Tuning a minibinder against a DUF1844 protein

The surface covered by this minibinder was made mostly of helices, with flanking loops and a mixture of hydrophobic, polar and charged side chains. It belonged to a DUF1844 domain-containing protein, and the binder was a chain of 63 residues folded into two helices. All structures and binding effects described here were computed, and none was measured in an experiment.

Target sequence: MSDTSPAASPASHDAPQTPGFDAMTRDIADVPAVEVITTVAVHLMSAAAVNLGLAEEGEAHKDLDEARKLIQALAGLMDASATEISSFHAAPLRDGLKSLQLAFREASLVPDEPGQGPGEKYTGPVFG

Starting binder: EEEGGRSSRRRRILRRLRRIIARILFPELADIIRRAYRRGEDDAEAIIEAVEELLAIALRFFL

A model of the two together, with the target as the first chain:
Amino acid sequence: MSDTSPAASPASHDAPQTPGFDAMTRDIADVPAVEVITTVAVHLMSAAAVNLGLAEEGEAHKDLDEARKLIQALAGLMDASATEISSFHAAPLRDGLKSLQLAFREASLVPDEPGQGPGEKYTGPVFG
Amino acid sequence: EEEGGRSSRRRRILRRLRRIIARILFPELADIIRRAYRRGEDDAEAIIEAVEELLAIALRFFL
């Protein structure tokens, strides 16, 4: 009498793949450059907002040195990519950048002189 | 009064940035909300709440 070796059903379990919208559809070789640029711009805007203390955790994450770097990078990216970003996204991103620049000024104990704030090398002075 | 204005400004900025992120990263969900508002269907309010909750979950990794 032989032991019945169970032919194991594959011990596959659907290890949850967390399908992101990127992972499901995209090899980066197939992602248009404008979409990559736009996604990076969103990440820069998000990180800057967190470092300004605007997120729900508030002041716990405030770091103005980091915020300055991120706002500067966002402004430079948008300036370098002005003709590549679709007009559908360019205006919202520009509004977001201005909001971040003004929030940075409000958060600063000693505000930068006009034209010297983060990103203003690319946007010019921000008033508001 | 003026401190309330600053808190209100922060909330407006946060809401604006969340809409931008949602429009770019989750355009299908953002479009569902926009259509529900425009059509005013009987279930529009419930649909909007459900989609906004999903967006809030998804957006916690950003903002």
């Amino acid at each position: 009498m032989s032991d019945t070796s169970p032919a194991a059903s594959p011990a596959s379990h659907d290890a949850p793949q967390t399908p992101g919208f990127d992972a499901m559809t995209r090899d980066i070789a197939d992602v248009p450059a404008v979409e990559v640029i736009t996604t990076v711009a969103v990440h820069l805007m998000s990180a800057a907002a967190v470092n300004l203390g605007l997120a729900e955790e508030g002041e716990a994450h405030k770091d103005l040195d980091e915020a300055r770097k991120l706002i500067q990078a966002l402004a430079g990216l948008m300036d370098a990519s002005a003709t590549e970003i679709s007009s559908f996204h360019a205006a919202p991103l520009r509004d977001g950048l201005k909001s971040l620049q003004l929030a940075f000024r409000e958060a600063s104990l000693v505000p930068d002189e006009p034209g010297q704030g983060p990103g203003e090398k690319y946007t010019g002075p921000v008033f508001g | 009064e003026e401190e309330g204005g600053r808190s209100s400004r922060r909330r407006r900025i946060l809401r604006r940035l969340r809409r931008i992120i949602a429009r770019i990263l989750f355009p299908e969900l953002a479009d569902i909300i926009r259509r529900a508002y425009r059509r005013g269907e009987d279930d529009a309010e419930a649909i909007i709440e459900a989609v906004e909750e999903l967006l809030a979950i998804a957006l916690r990794f950003f903002l």

Each step applied one or more mutations to the current lead, the best design up to that point, and was judged against it.

Step 1 changed R to G at position 9, I to R at position 13 and I to M at position 20. Predicted binding was sharply reduced. In the binder's first helix, R9 had formed a salt bridge with target E106, I13 had grazed target L54, S99 and A103, and I20 had rested on target M45 and P92. The variant could not be placed reliably. Losing a charge pair, loosening the helix with glycine and bringing arginine toward hydrophobic residues may all have contributed.

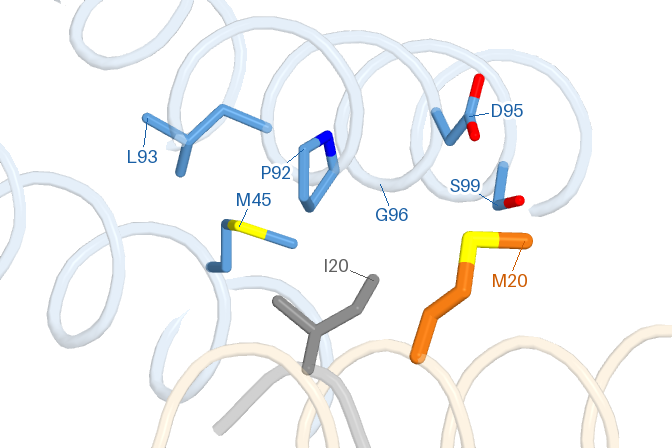
I to M at position 20 near target M45 and P92, with the old side chain gray, the new one orange and target residues blue. In every panel, a dashed line is a polar contact in that particular model; the text follows the consensus of the predictions, so the two can differ.

Step 2 combined R to Y at position 9, F to L at position 62 and L to A at position 63, and the calculation disfavored it. Tyrosine could not reproduce the salt bridge to target E106. At the binder's far end, F62 had met target H43 and S46, and L63 had touched target A49. No dependable pose emerged to show what the replacements did.

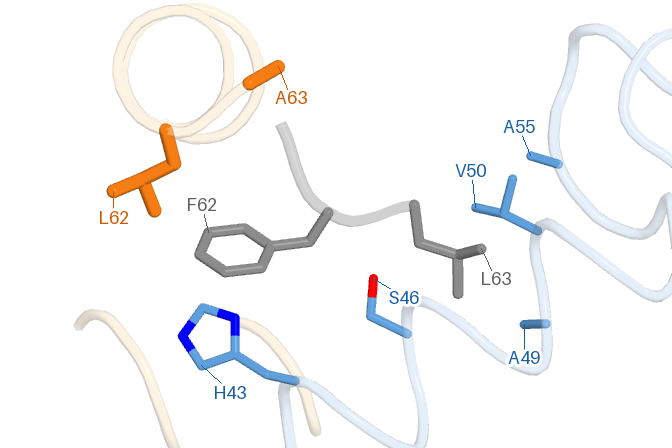
F to L at position 62 and L to A at position 63, overlaid on the earlier pose near target H43, S46 and A49.

In step 3, I to Y at position 20 and L to I at position 63 greatly reduced predicted binding. The binder's placement was again uncertain. Position 63, previously against target A49, stayed aliphatic, so the likelier problem was fitting a tyrosine ring beside target M45 and P92.

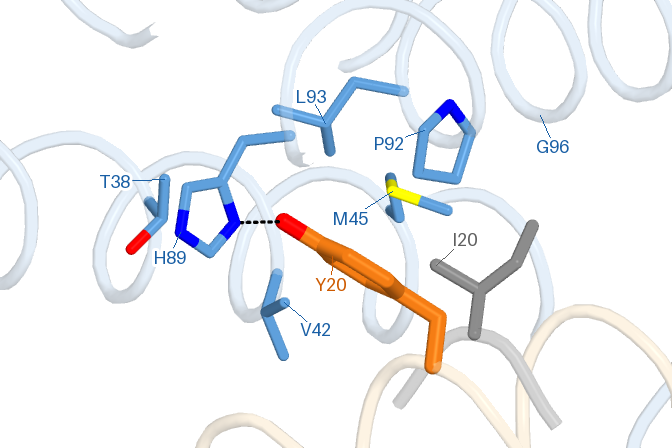
I to Y at position 20, with target M45, P92 and L93.

Step 4 tried R to V at position 6, I to Y at position 21 and F to V at position 26, a set that was strongly disfavored. R6 had only brushed target E106, while I21 had sat against target V42 and M45, and F26 against target F21. Crowding at position 21 was plausible, but there was no trustworthy pose to confirm it.

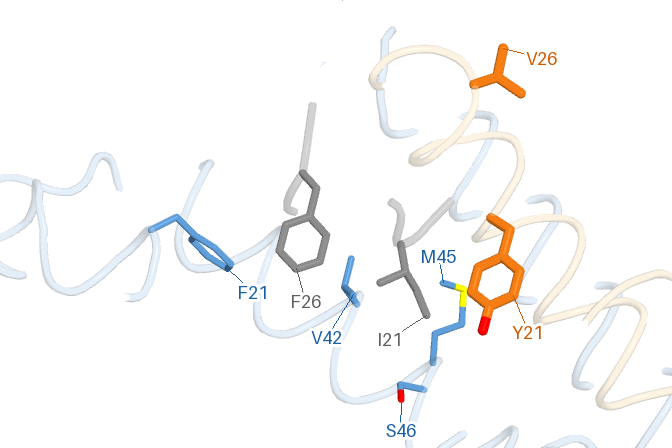
I to Y at position 21 and F to V at position 26, overlaid on the earlier pose with target F21, V42 and M45.

Step 5 changed P to Q at position 27 and F to H at position 61. Predicted binding improved, and this became the current lead. Neither old residue had held a steady contact. Q27 now lay against target F88 and hydrogen bonded to its backbone, while H61 nestled against target V42, H43 and S46, hydrogen bonding to the histidine and serine. Histidine offered polar ring atoms that phenylalanine lacked, and removing proline may have relaxed the helix. The whole binder also shifted, bringing its I13, L17 and I20 against target A103, L100 and D95, respectively, and drawing L17 and I20 off target M45. Neither mutation could take sole credit.

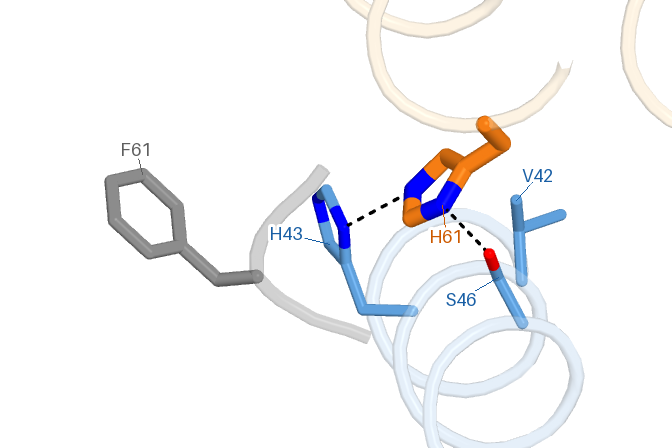
F to H at position 61 beside target V42, H43 and S46, with the old binder overlaid on the new pose.

Step 6 paired L to F at position 14 with L to K at position 17, and predicted binding fell steeply. L14 had contacted target L54, and L17 had covered target G96, S99 and L100. The variant had no reliable placement. Burying a lysine charge on that largely nonpolar patch was probably costly, although the larger ring at position 14 could also have interfered.

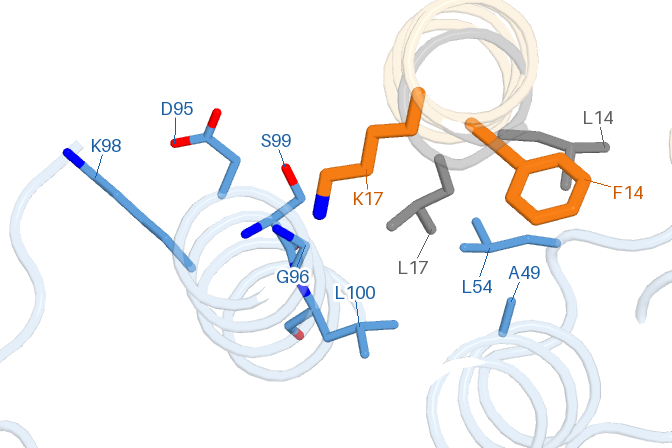
L to K at position 17 and L to F at position 14, overlaid on the earlier pose near target L54, G96 and L100.

Step 7 introduced L to I at position 17, I to V at position 32 and E to R at position 49. The calculation disfavored the combination. I17 kept target L100 but lost G96 and S99, the shorter V32 scarcely reached target E35, and R49 gave up a faint contact with target T25 and R26. Elsewhere, binder H61 lost its hydrogen bonds and binder E53 approached the like charge of target E35. Those indirect effects may have mattered as much as the local ones.

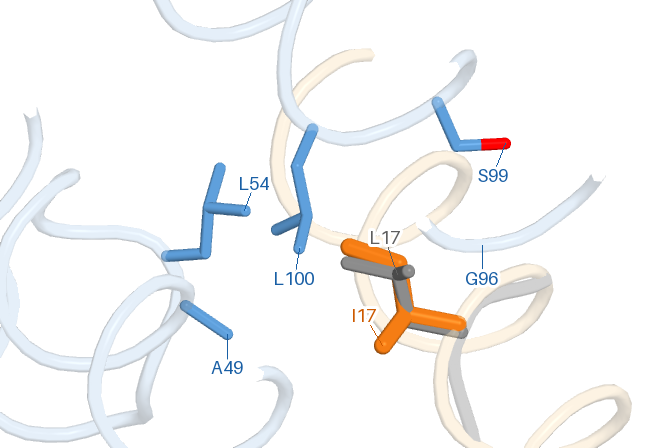
L to I at position 17, with target G96, S99 and L100.

In step 8, R to K at position 10 and I to W at position 20 were heavily disfavored. R10 had leaned on target L54 and paired with target E59, while I20 had fitted against target P92, D95 and G96. No convincing pose remained. Every replacement of I20 had now accompanied a large loss, suggesting a need for a compact side chain, though none was tested alone.

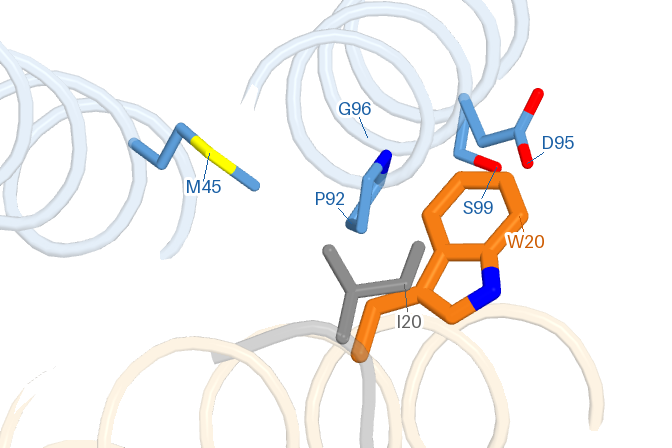
I to W at position 20, with target P92, D95 and G96.

Step 9 made a single mutation, E to Q at position 28, and predicted binding improved. E28 had hydrogen bonded to target T38 and T39, but at the price of sitting beside the negative charge of target E35. Q28 still bonded to both threonine side chains and still touched E35, so relief of repulsion was the likely benefit. The mutation was carried forward.

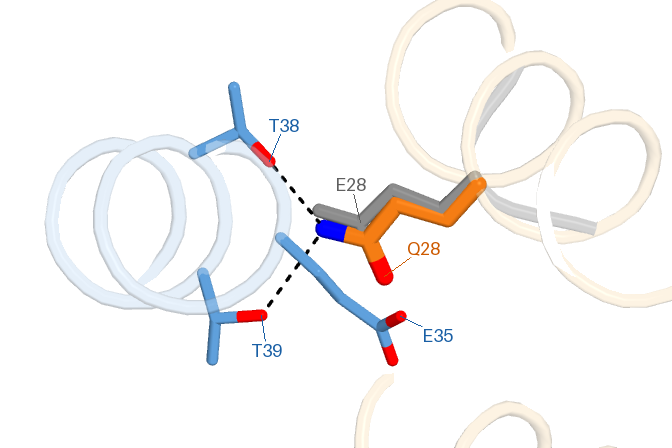
E to Q at position 28, with target E35, T38 and T39.

Step 10 changed I to K at position 13, L to V at position 14 and E to V at position 53, which reduced predicted binding. K13 and V14 both stayed against target L54, and K13 added a salt bridge to target E106. However, E53 had touched target M24 and held target R26 by a salt bridge and a backbone hydrogen bond, whereas valine hardly reached that loop. Binder R10 also lost its pairing with target E59. The new charge pairs, including binder R18 with target E56, apparently did not compensate.

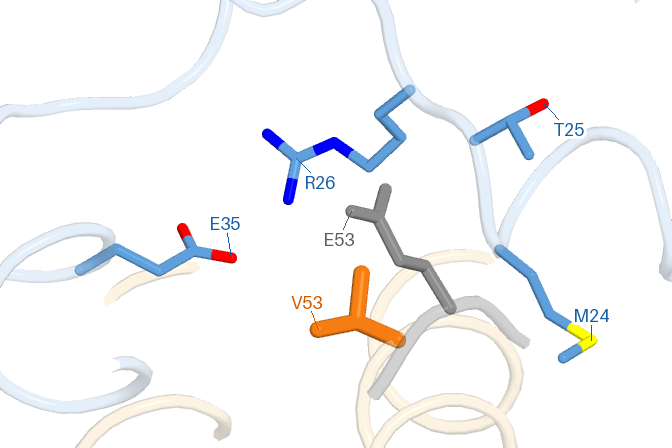
E to V at position 53, with target M24, T25 and R26.

Step 11 brought Q to I at position 28, A to K at position 46 and L to I at position 54. The calculation favored this variant, making it the current lead. I28 traded hydrogen bonds for nonpolar contact with target E35 and T38, I54 newly reached target E35, and K46 made no lasting contact. Binder L17 gained contact with target S99, while binder R10 lost its bridge to target E59. Closer packing may have outweighed the lost polar interactions.

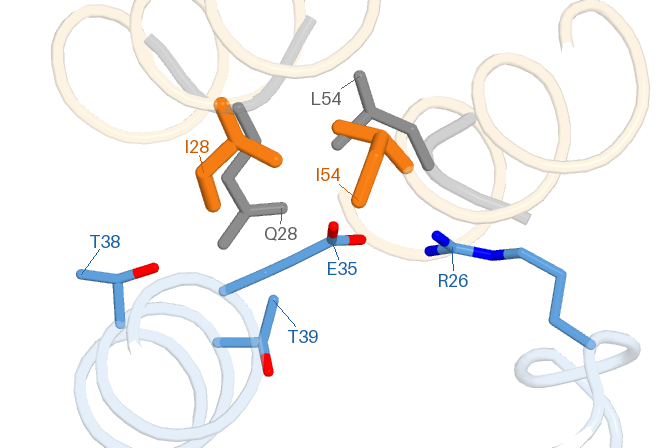
Q to I at position 28 and L to I at position 54, with target E35, T38 and T39.

In step 12, F to L at position 26, E to N at position 52 and F to L at position 62 improved predicted binding, and all were kept. The local contacts explained little: positions 26 and 62 had no stable partner in either the current lead or the variant, and N52 only skimmed target F21. The gain may have been indirect, since binder R10 recovered its salt bridge to target E59 and binder R35 formed one with target E35.

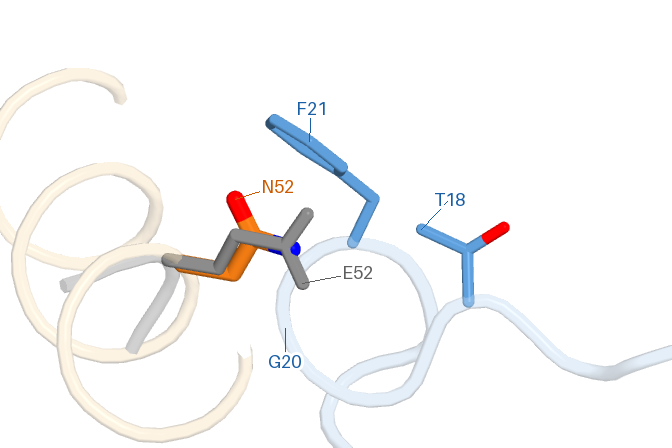
E to N at position 52, with target T18, G20 and F21.

Step 13 tested E to R at position 49 alone, and predicted binding was essentially unchanged. E49 had rested on target R26. Arginine spread across target M24, T25 and R26 and hydrogen bonded to the backbone of target A23, but binder R23 lost target P92 and binder R35 lost its salt bridge. These effects may have cancelled, and the current lead stayed.

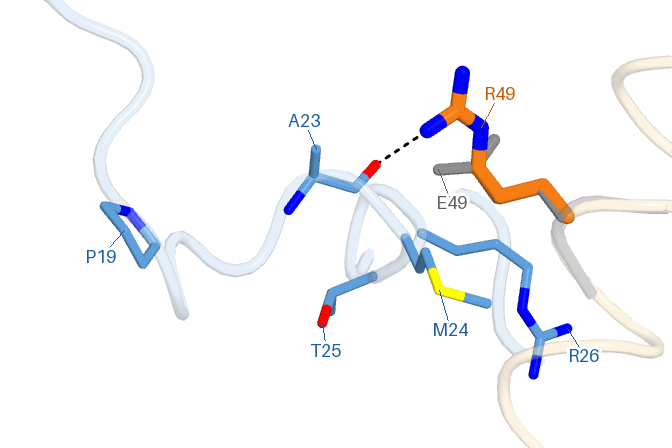
E to R at position 49, with target A23, M24, T25 and R26.

Step 14, G to T at position 5, made no appreciable difference to the calculation. Neither residue consistently touched the target, and the mutation was not kept.

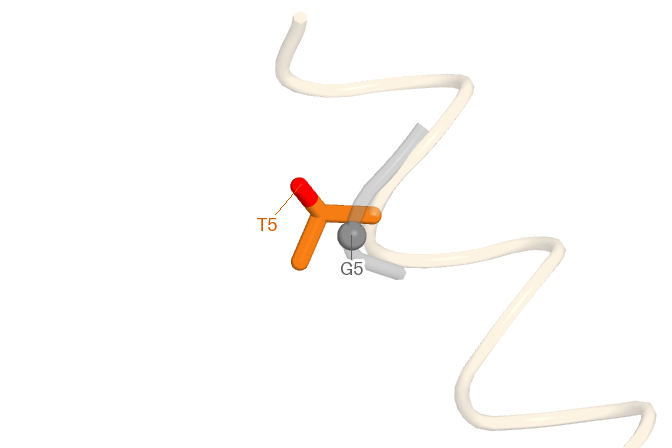
G to T at position 5, with no target residue close enough to draw.

Step 15 combined R to A at position 19, E to A at position 45 and E to R at position 49. Predicted binding was about the same, so the current lead was retained. Positions 19 and 45 made no steady contact before or after, and R49 lay against target T25 as well as R26 without evident benefit.

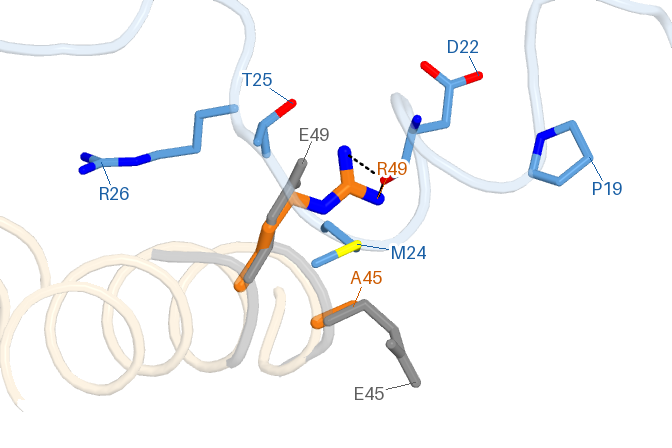
E to R at position 49 and E to A at position 45, with target M24, T25 and R26.

Step 16 changed L to I at position 17, I to Q at position 28 and I to L at position 57. Predicted binding improved, and the mutations were adopted. Q28 restored hydrogen bonds to target T38 and T39 and added one to the backbone of target E35. I17 kept target L100 but lost S99, and L57 kept target T39 but lost H43. Binder I21 and N52 gained contact with target S46 and M24, respectively, while binder R35 lost its salt bridge. Glutamine's bonds were a plausible, though unproven, source of the gain. Unlike in step 7, I17 here coexisted with the hydrogen bonds of binder H61.

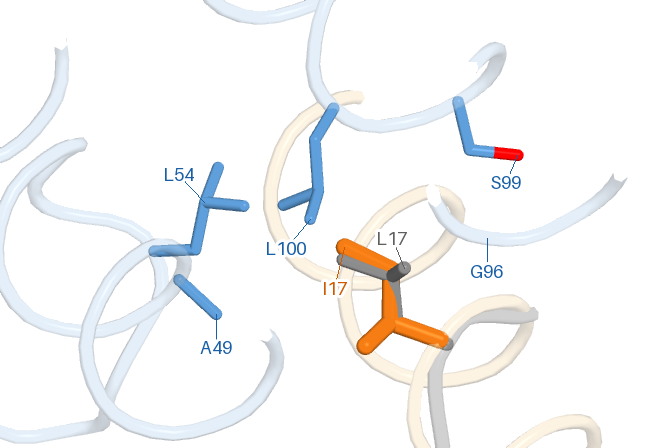
L to I at position 17, with target S99 and L100.

The design from step 16 was the best overall, with predicted binding greatly improved over the start and a confidently modelled interface.

Final binder: EEEGGRSSRRRRILRRIRRIIARILLQQLADIIRRAYRRGEDDAEKIIEAVNEILALALRHLL

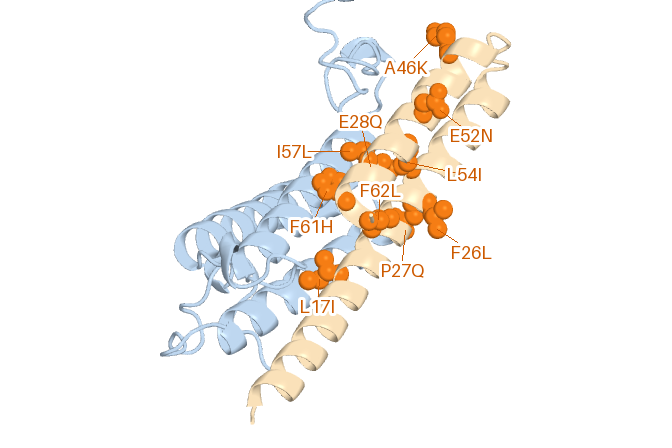
The final complex, with the target pale blue, the binder pale orange and side chains that differ from the start as orange spheres.

For this target, the predictions favored an aliphatic face at binder positions 13, 14, 17, 20, 21 and 24, covering target V42, M45, L54, P92 and L100. Around it, they favored hydrogen bonding side chains: Q27 at the backbone of target F88, H61 at target H43 and S46, and Q28 at target T38 and T39, where uncharged isoleucine also served. The best design kept binder R9, R10, R23 and E53 paired with target E106, E59, D95 and R26, respectively.

The clearest thing to avoid was a negative charge at position 28, beside target E35. On the weaker evidence of combined mutations, the predictions also disfavored aromatic rings at positions 20 and 21, positive charges at 13 and 17, and giving up the salt bridges at 9 and 53.